# Side-chain swaps in a minibinder against a Photorhabdus inclusion body protein

The starting design is a 65-residue minibinder that pairs its first strand with a strand of the target, a Photorhabdus inclusion body protein. Its fourth strand and C-terminal loop pack against the neighbouring surface. The structures are predictions, and every binding outcome is inferred from them without measurement.

Target sequence: MSDIVDILICVDVRSIIEKYPSLSQDPENPTLINDELFYYIVSIGNLYIPGNNATGKMEIKAYVGDNIRWRSVSLTQQFEYTTILYEMTGTIINETITIPKLYQSEINSGYISNNSDRLDIEQELIKRYYFQSIAIRSGGGKCSWIIAIYQQKELKGYVQHTPLEIGKIILPM

Starting binder: MPHILGVVRSYINEDGEEVLLLEGPKKAAIARLLSDGDWVVELISREELDKLRASTPDTDFRPFR

Predicted complex (target, then binder):
């Protein structure tokens, strides 16, 4: 039975935009962000060496056959910005994990309507998506995401963090 | 280089939101799952993390959904 490893990538968008006022509009040539403005969040039970991973490495405890789901968000108080994972690059692809594929789901979400003399809670259909890859081999590799940044409806640009060592998928004993 | 944070606690707060306490070598954070399905992540001090951790149950959890 395969398990699910969820990875949430939190981006400090405001700091990026303040430091990089002109972001690339070309997803094939994203602006490389060398600053520590990305936070990879994973369950502590999925960290291979919890508590003392080397700086700049993320060692995941996962088994061959596990599903790895990838999502991104912006940091709190940056409500005007959204982040969209665009494409993963790095040596981890096809060596340790499959290329992430896009999945889309729809959820009903409540909101307060002001179309009447009183407040009503109504529902709207909201599209949500994430990327999913499958662990296929033990080992590791380098990983980086190209991420699109929007302010409301405006594309601000594409960014990419410096490569992160992600790995250590262990086969079941 | 990205920061790495692990989920060390998960609980439901008074507003019914799923809350995650996050810990890494250099940073700590709290994440909340809003009713619209988005996560909001806020950096916090280690002192605040320790306080929140002491006041919540140490139970098995699913870190996302």
């Amino acid at each position: 039975m395969s398990d699910i490893v969820d990875i949430l990538i939190c981006v400090d968008v405001r700091s990026i935009i303040e430091k990089y006022p002109s972001l690339s509009q070309d997803p094939e040539n994203p602006t490389l962000i060398n600053d520590e403005l990305f936070y990879y969040i994973v369950s502590i039970g999925n960290l291979y060496i919890p508590g003392n991973n080397a700086t700049g490495k993320m060692e995941i405890k996962a088994y061959v056959g596990d599903n790895i789901r990838w999502r991104s968000v912006s940091l709190t108080q940056q409500f005007e910005y959204t982040t969209i994972l665009y494409e993963m690059t790095g040596t981890i692809i096809n060596e340790t994990i499959t290329i992430p594929k896009l999945y889309q789901s729809e959820i009903n979400s409540g909101y307060i309507s002001n179309n009447s003399d009183r407040l009503d809670i109504e529902q709207e259909l909201i599209k949500r998506y994430y990327f999913q890859s499958i662990a296929i081999r033990s080992g590791g590799g380098k990983c980086s995401w190209i991420i699109a940044i929007y302010q409301q409806k405006e594309l601000k640009g594409y960014v990419q963090h410096t490569p992160l060592e992600i790995g250590k998928i262990i086969l079941p004993m | 280089m990205p920061h790495i944070l692990g989920v060390v606690r998960s609980y439901i707060n008074e507003d019914g939101e799923e809350v995650l306490l996050l810990e890494g070598p250099k940073k700590a954070a709290i994440a909340r799952l809003l009713s619209d399905g988005d996560w909001v992540v806020e950096l916090i001090s280690r002192e605040e993390l320790d306080k929140l951790r002491a006041s919540t149950p140490d139970t098995d959890f699913r870190p996302f959904r």

Binder H3, L5 and V7 form backbone hydrogen bonds with target F38, Y40 and V42, while binder V41 pairs with target T76. All swaps are in the binder. Each candidate is built from, and compared with, the incumbent, the best design so far.

## L5Q + E42I

Binder L5 packs against target Y39 and I41, and binder E42 against target T76. The candidate is predicted to bind far more weakly, with no reliable pose. Polar glutamine probably suits the hydrophobic patch poorly, though E42I may contribute.

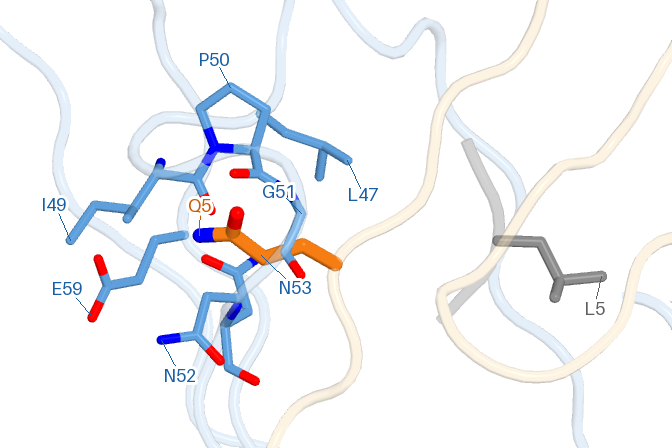
L5Q overlaid on the earlier pose near target L47, N53 and E59, with the old side chain gray, the new one orange and target residues blue. Here and below, any dashes link polar atoms that lie close in one sampled model; the text goes by what most predictions agree on, which may be fewer bonds.

## P25N + D36N + R65W

Binder P25 and R65 have no stable contacts, and the backbone of D36 hydrogen-bonds to target R128. Computed binding goes up, making this the incumbent. In a shifted pose, W65 packs against target D6 and R71, N25 grazes target N53 and G56, and N36 disengages. Tryptophan's broad ring may help, but its effect is not isolated.

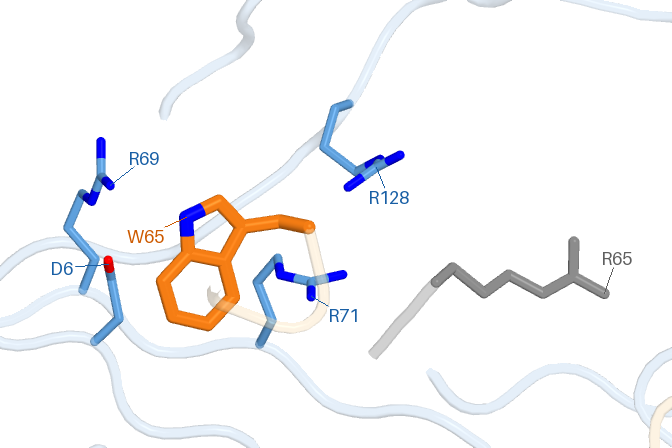
R65W beside target D6, R69 and R71, with the old binder overlaid on the new pose.

## P2Y + G6I + W65R

Binder P2 nestles among target D35, F38, Y40, H161 and L164. Binder G6 grazes target V42, I44 and L47, and W65 rests on target D6 and R71. The modelled interface deteriorates. Y2 gains hydrogen bonds around target T162 but leaves F38 and Y40, I6 meets target I44 and L47, and R65 disengages. The pose shifts and binder V7 loses its backbone pairing with target I44, suggesting that added bulk disturbs the strand.

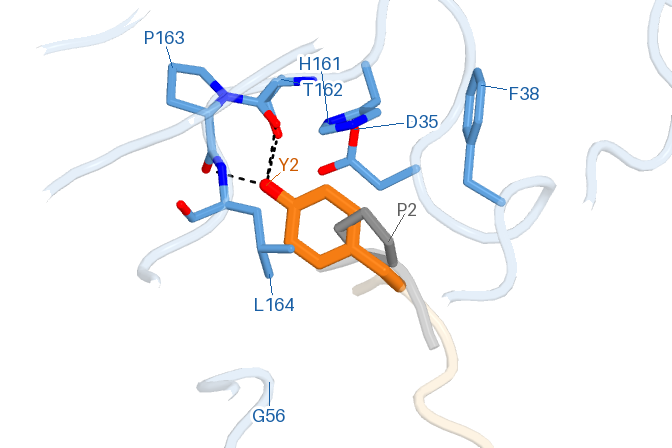
P2Y among target D35, F38, H161, T162 and L164.

## V41K + F64Y

Binder V41 contacts target L75, and binder F64 contacts target L8 and I41. These swaps are expected to reduce affinity sharply, and no dependable pose emerges. Burying a charge or a hydroxyl against these hydrophobic residues is probably costly.

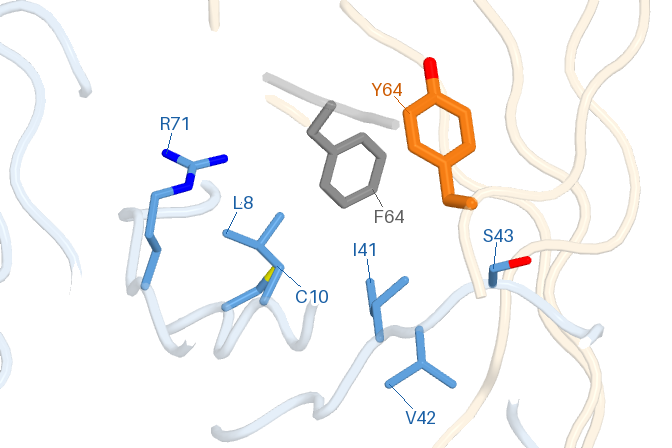
F64Y overlaid on the earlier pose near target L8, C10 and I41.

## M1Y + G6Y + K26M

Binder M1 touches target L164 and makes a backbone hydrogen bond to target D35. Binder G6 skims target V42, I44 and L47, while K26 has no steady partner. Computed binding falls steeply, leaving the pose uncertain. Tyrosine may be too large for position 6, although the other swaps could also matter.

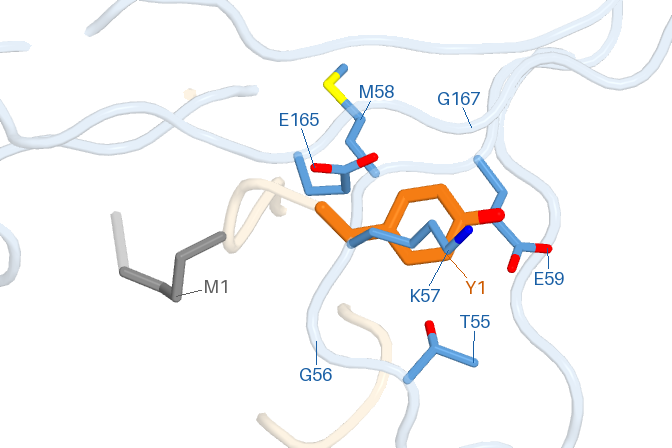
M1Y overlaid on the earlier pose near target G56, K57 and M58.

## G6A + L34H

Binder G6 only brushes target V42, I44 and L47, and L34 makes no lasting contact. The candidate is predicted to bind more tightly and becomes the incumbent. A6 packs against target I44, binder M1 gains target G56, and H34 stays clear. Alanine's methyl plausibly fills a small gap, and alanine also suits a strand better than glycine does.

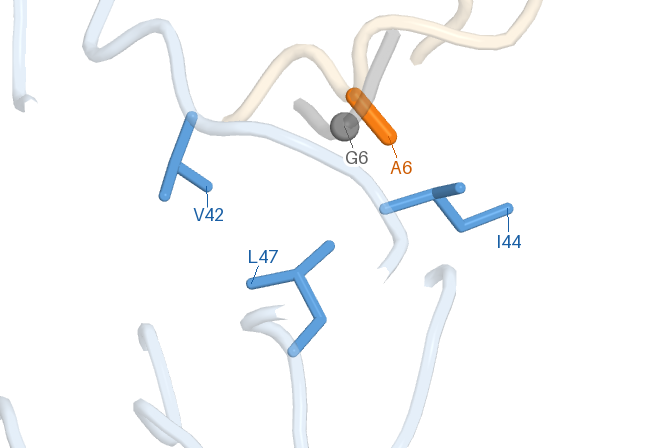
G6A beside target V42, I44 and L47.

## M1F + V7L + E42Q

Binder M1 contacts target D35 and G56. Binder V7 pairs with target V42 and I44 and packs against S43, while binder E42 now lacks stable contacts. The modelled interface deteriorates badly, with no trustworthy pose. Losing valine's strand-favoring branched shape is one possible cause.

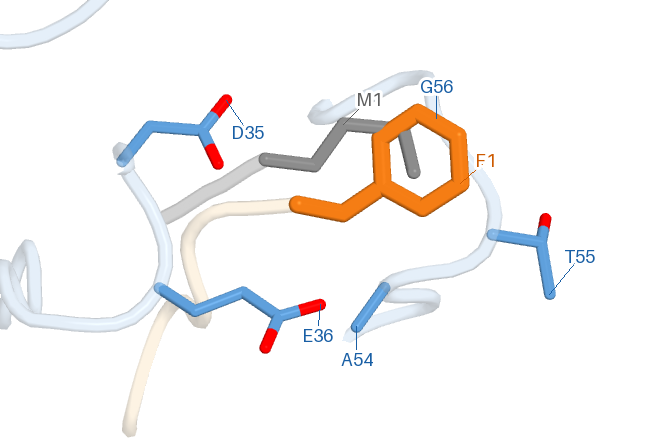
M1F near target D35, E36 and G56.

## I4T + G24L + K26E

Binder I4 packs against target N53, M58 and L164, G24 grazes target N53, and K26 is free. Predicted binding is much weaker, and the pose is unresolved. Threonine offers less hydrophobic surface, and leucine may strain a loop that relies on glycine.

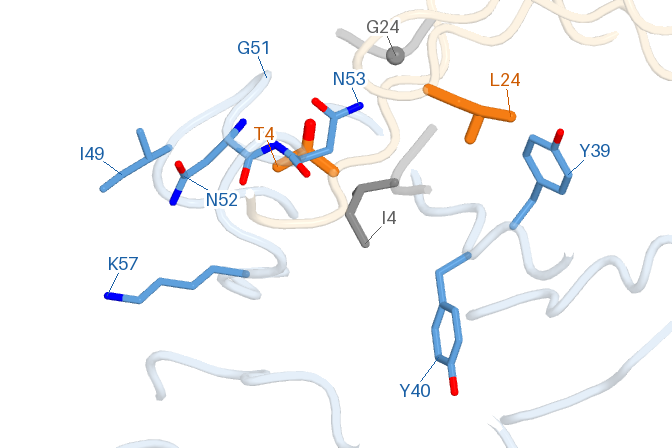
I4T and G24L overlaid on the earlier pose near target Y39, Y40 and N53.

## A6G + V7I

Binder A6 rests on target I44, and V7 lies along target V42 to I44. Computed binding goes down. I7 keeps the backbone pairing and also reaches target I41, but G6 loses target I44 and binder W65 loses target R69. The missing methyl may outweigh the added packing.

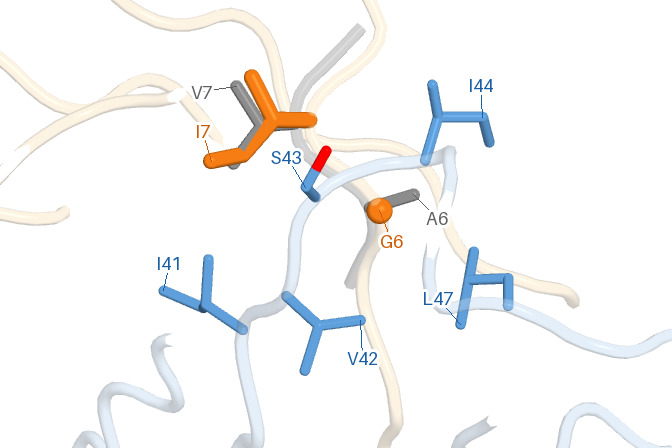
V7I and A6G along target I41 to I44 and L47.

## K27V + V40S + W65R

Binder K27 lies on target Y39, V40 brushes target Q77, and W65 packs against target D6, R69 and R71. A large reduction in affinity is expected. V27 retains target Y39, but S40 and R65 make no stable contacts, and binder G37 loses its hydrogen bond to target R128. Packing lost without replacement is a likely cause.

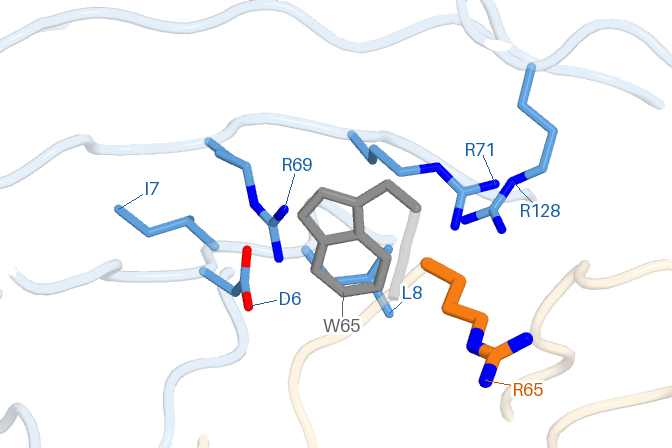
W65R near target D6, R69 and R71.

## L5F + G24S + S35E

Binder L5 sits against target Y39 and I41, G24 skims target N53, and the S35 backbone hydrogen-bonds to target S109. The candidate is predicted to bind far more weakly and has no convincing pose. Phenylalanine preserves hydrophobicity but may fit poorly, or either loop swap may be responsible.

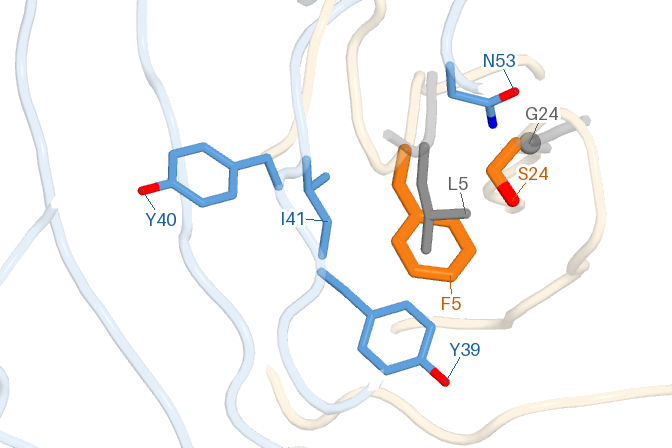
L5F and G24S overlaid on the earlier pose near target Y39, I41 and N53.

## A6L + D38K + V40F

Binder A6 touches target I44, D38 forms a salt bridge with target R71, and V40 grazes target Q77. Computed binding drops sharply, and the binder cannot be placed reliably. Lysine would replace attraction to R71 with repulsion, while the larger hydrophobic residues may crowd the interface.

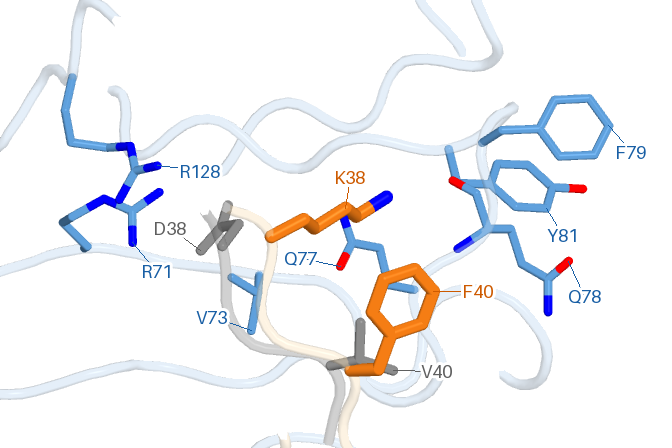
D38K and V40F overlaid on the earlier pose near target R71, Q77 and R128.

## I4Y + A6E + K27P

Binder I4 contacts target N53, M58 and L164, A6 contacts target I44, and K27 contacts target Y39. The modelled interface deteriorates severely, without a credible pose. Glutamate probably suits the surface at I44 poorly, and tyrosine or proline could distort the fit.

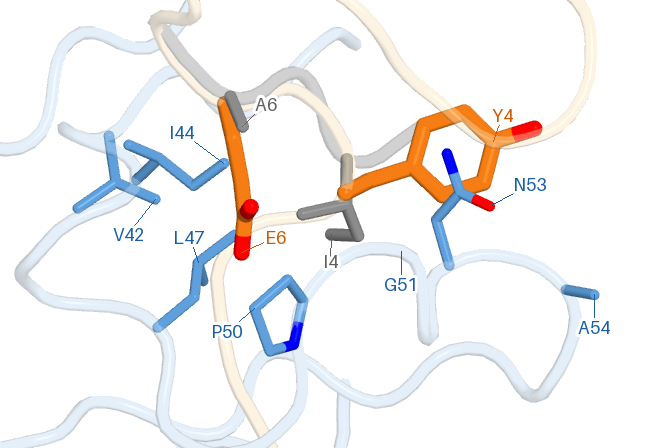
I4Y and A6E overlaid on the earlier pose near target I44, L47 and N53.

## A6G + P63L

Binder A6 packs against target I44, and P63 lightly touches target D6. The pair is expected to reduce affinity. L63 still only grazes target D6, while G6 gives up target I44. This echoes A6G + V7I and supports a role for the methyl.

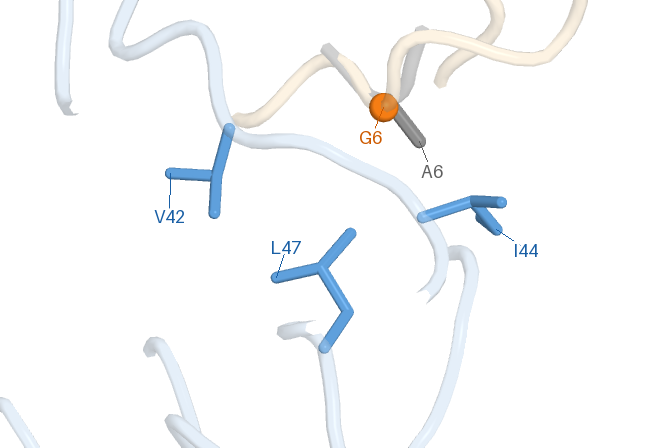
A6G beside target V42, I44 and L47.

## K27G + W65R

Binder K27 rests on target Y39, and W65 on target D6, R69 and R71. Predicted binding weakens greatly, and no clear pose remains. Removing packing at separate sites together may be too costly.

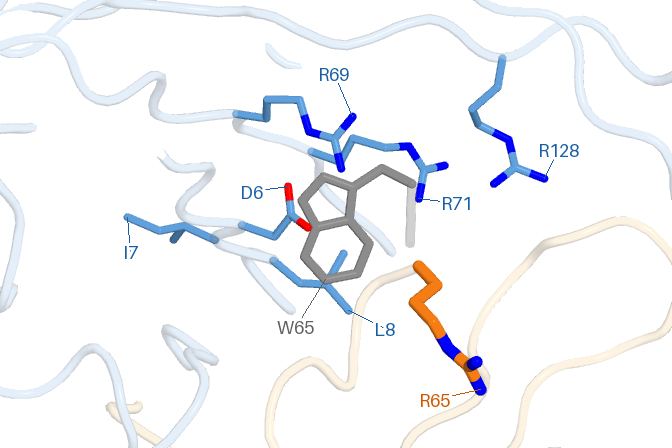
W65R overlaid on the earlier pose near target D6, R69 and R71.

## K26Q + L43E + R62Q

Binder L43 packs against target Y39 and L75, whereas K26 and R62 have no steady partners. Computed binding goes far down, with the pose in doubt. The likeliest cause is glutamate's charge on a hydrophobic patch.

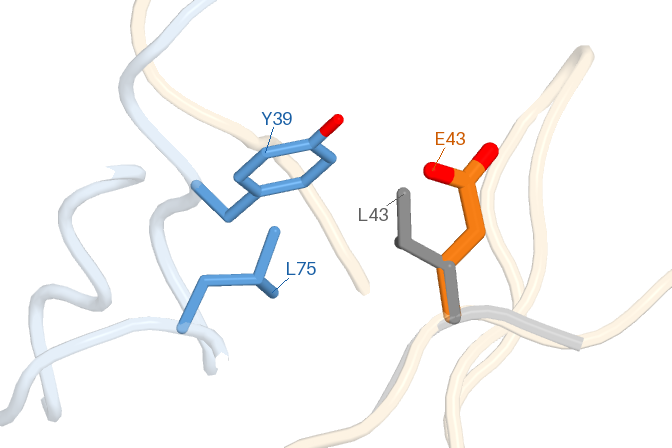
L43E overlaid on the earlier pose beside target Y39 and L75.

## P2A + W65R

Binder P2 fits against target D35, F38, Y40 and H161, and W65 against target D6, R69 and R71. The candidate is predicted to bind much more weakly. A2 keeps target D35 and F38 but loses Y40 and H161. New backbone hydrogen bonds, from binder A2, V41 and R65 to target D35, T76 and R71 respectively, apparently cannot replace the lost ring packing.

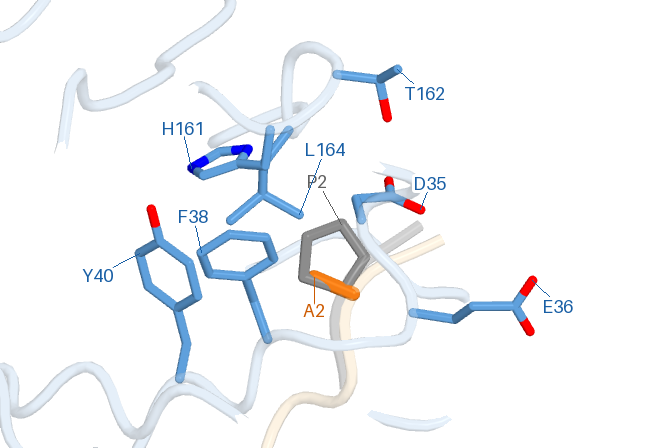
P2A among target D35, F38, Y40 and H161.

## G24A + S35D + L43G

Binder G24 brushes target N53, the S35 backbone bonds to target S109, and L43 covers target Y39 and L75. Affinity is expected to fall heavily, and no firm pose appears. Glycine removes the leucine's packing and may loosen the fourth strand, though the loop swaps could contribute.

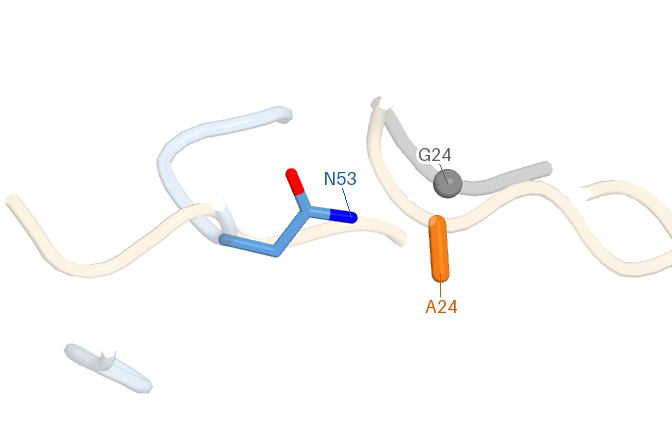
G24A overlaid on the earlier pose beside target N53.

## P57R + P63L + W65R

Binder P57 has no stable contact, P63 grazes target D6, and W65 packs against target D6, R69 and R71. The modelled interface improves greatly, and this becomes the incumbent. L63 packs against target D6, L8 and I41, and R65 moves to target I107. Binder F64 gains target R69 and a backbone hydrogen bond to target D6, while R57 stays unengaged.

The tail appears to repack, with leucine taking the hydrophobic patch. P63L and W65R each occur earlier in candidates with weaker predicted binding, so the gain probably depends on the combination. An indirect role for P57R remains possible.

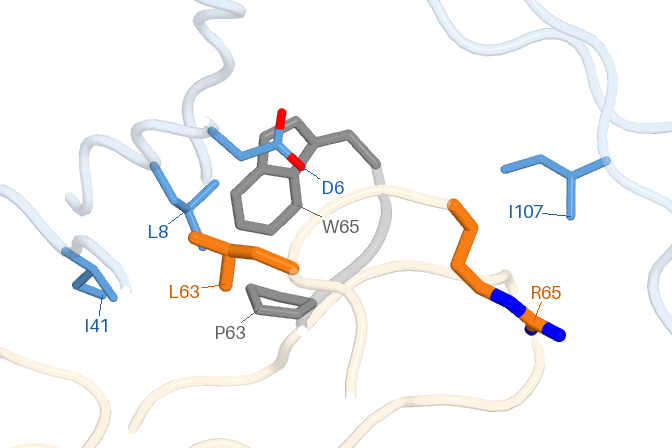
W65R and P63L near target D6, L8, I41 and I107, with the old binder overlaid on the new pose.

## The resulting design

The best design overall carries G6A + P25N + L34H + D36N + P57R + P63L, with position 65 back to arginine. It is predicted to bind far more tightly than the start, with a confidently modelled interface.

Final binder: MPHILAVVRSYINEDGEEVLLLEGNKKAAIARLHSNGDWVVELISREELDKLRASTRDTDFRLFR

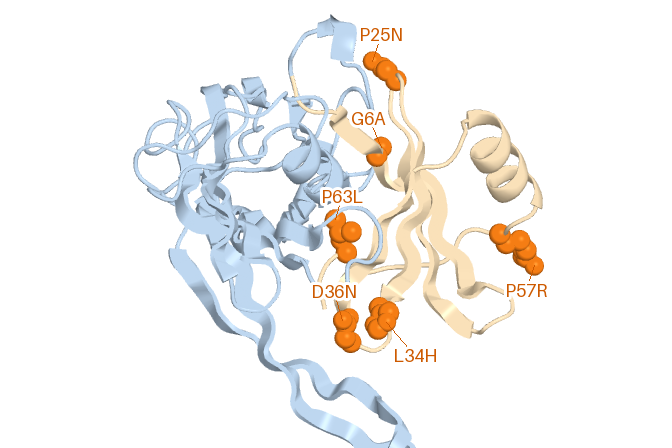
The final complex, with the target pale blue, the binder pale orange and side chains that differ from the start as orange spheres.

## What the predictions favor

The predictions favor keeping binder H3, L5 and V7 paired with the target strand from F38 to I44. Binder position 2 suits proline against the target's aromatic rings, and position 6 suits alanine against target I44. Aliphatic side chains at binder positions 4, 5, 41 and 43 cover target M58, Y39, I41 and L75. Binder D38 supplies a negative charge for target R71 and R128.

In the binder's tail, L63 and F64 supply hydrophobic packing around target L8. Position 65 depends on context, with tryptophan present in the earlier incumbents and arginine accommodated alongside R57 and L63.

Features to avoid are polar or charged groups on the hydrophobic patches, bulk at position 6, charge reversal at 38 and replacement of G24. Because every candidate combines swaps, these preferences remain inferences.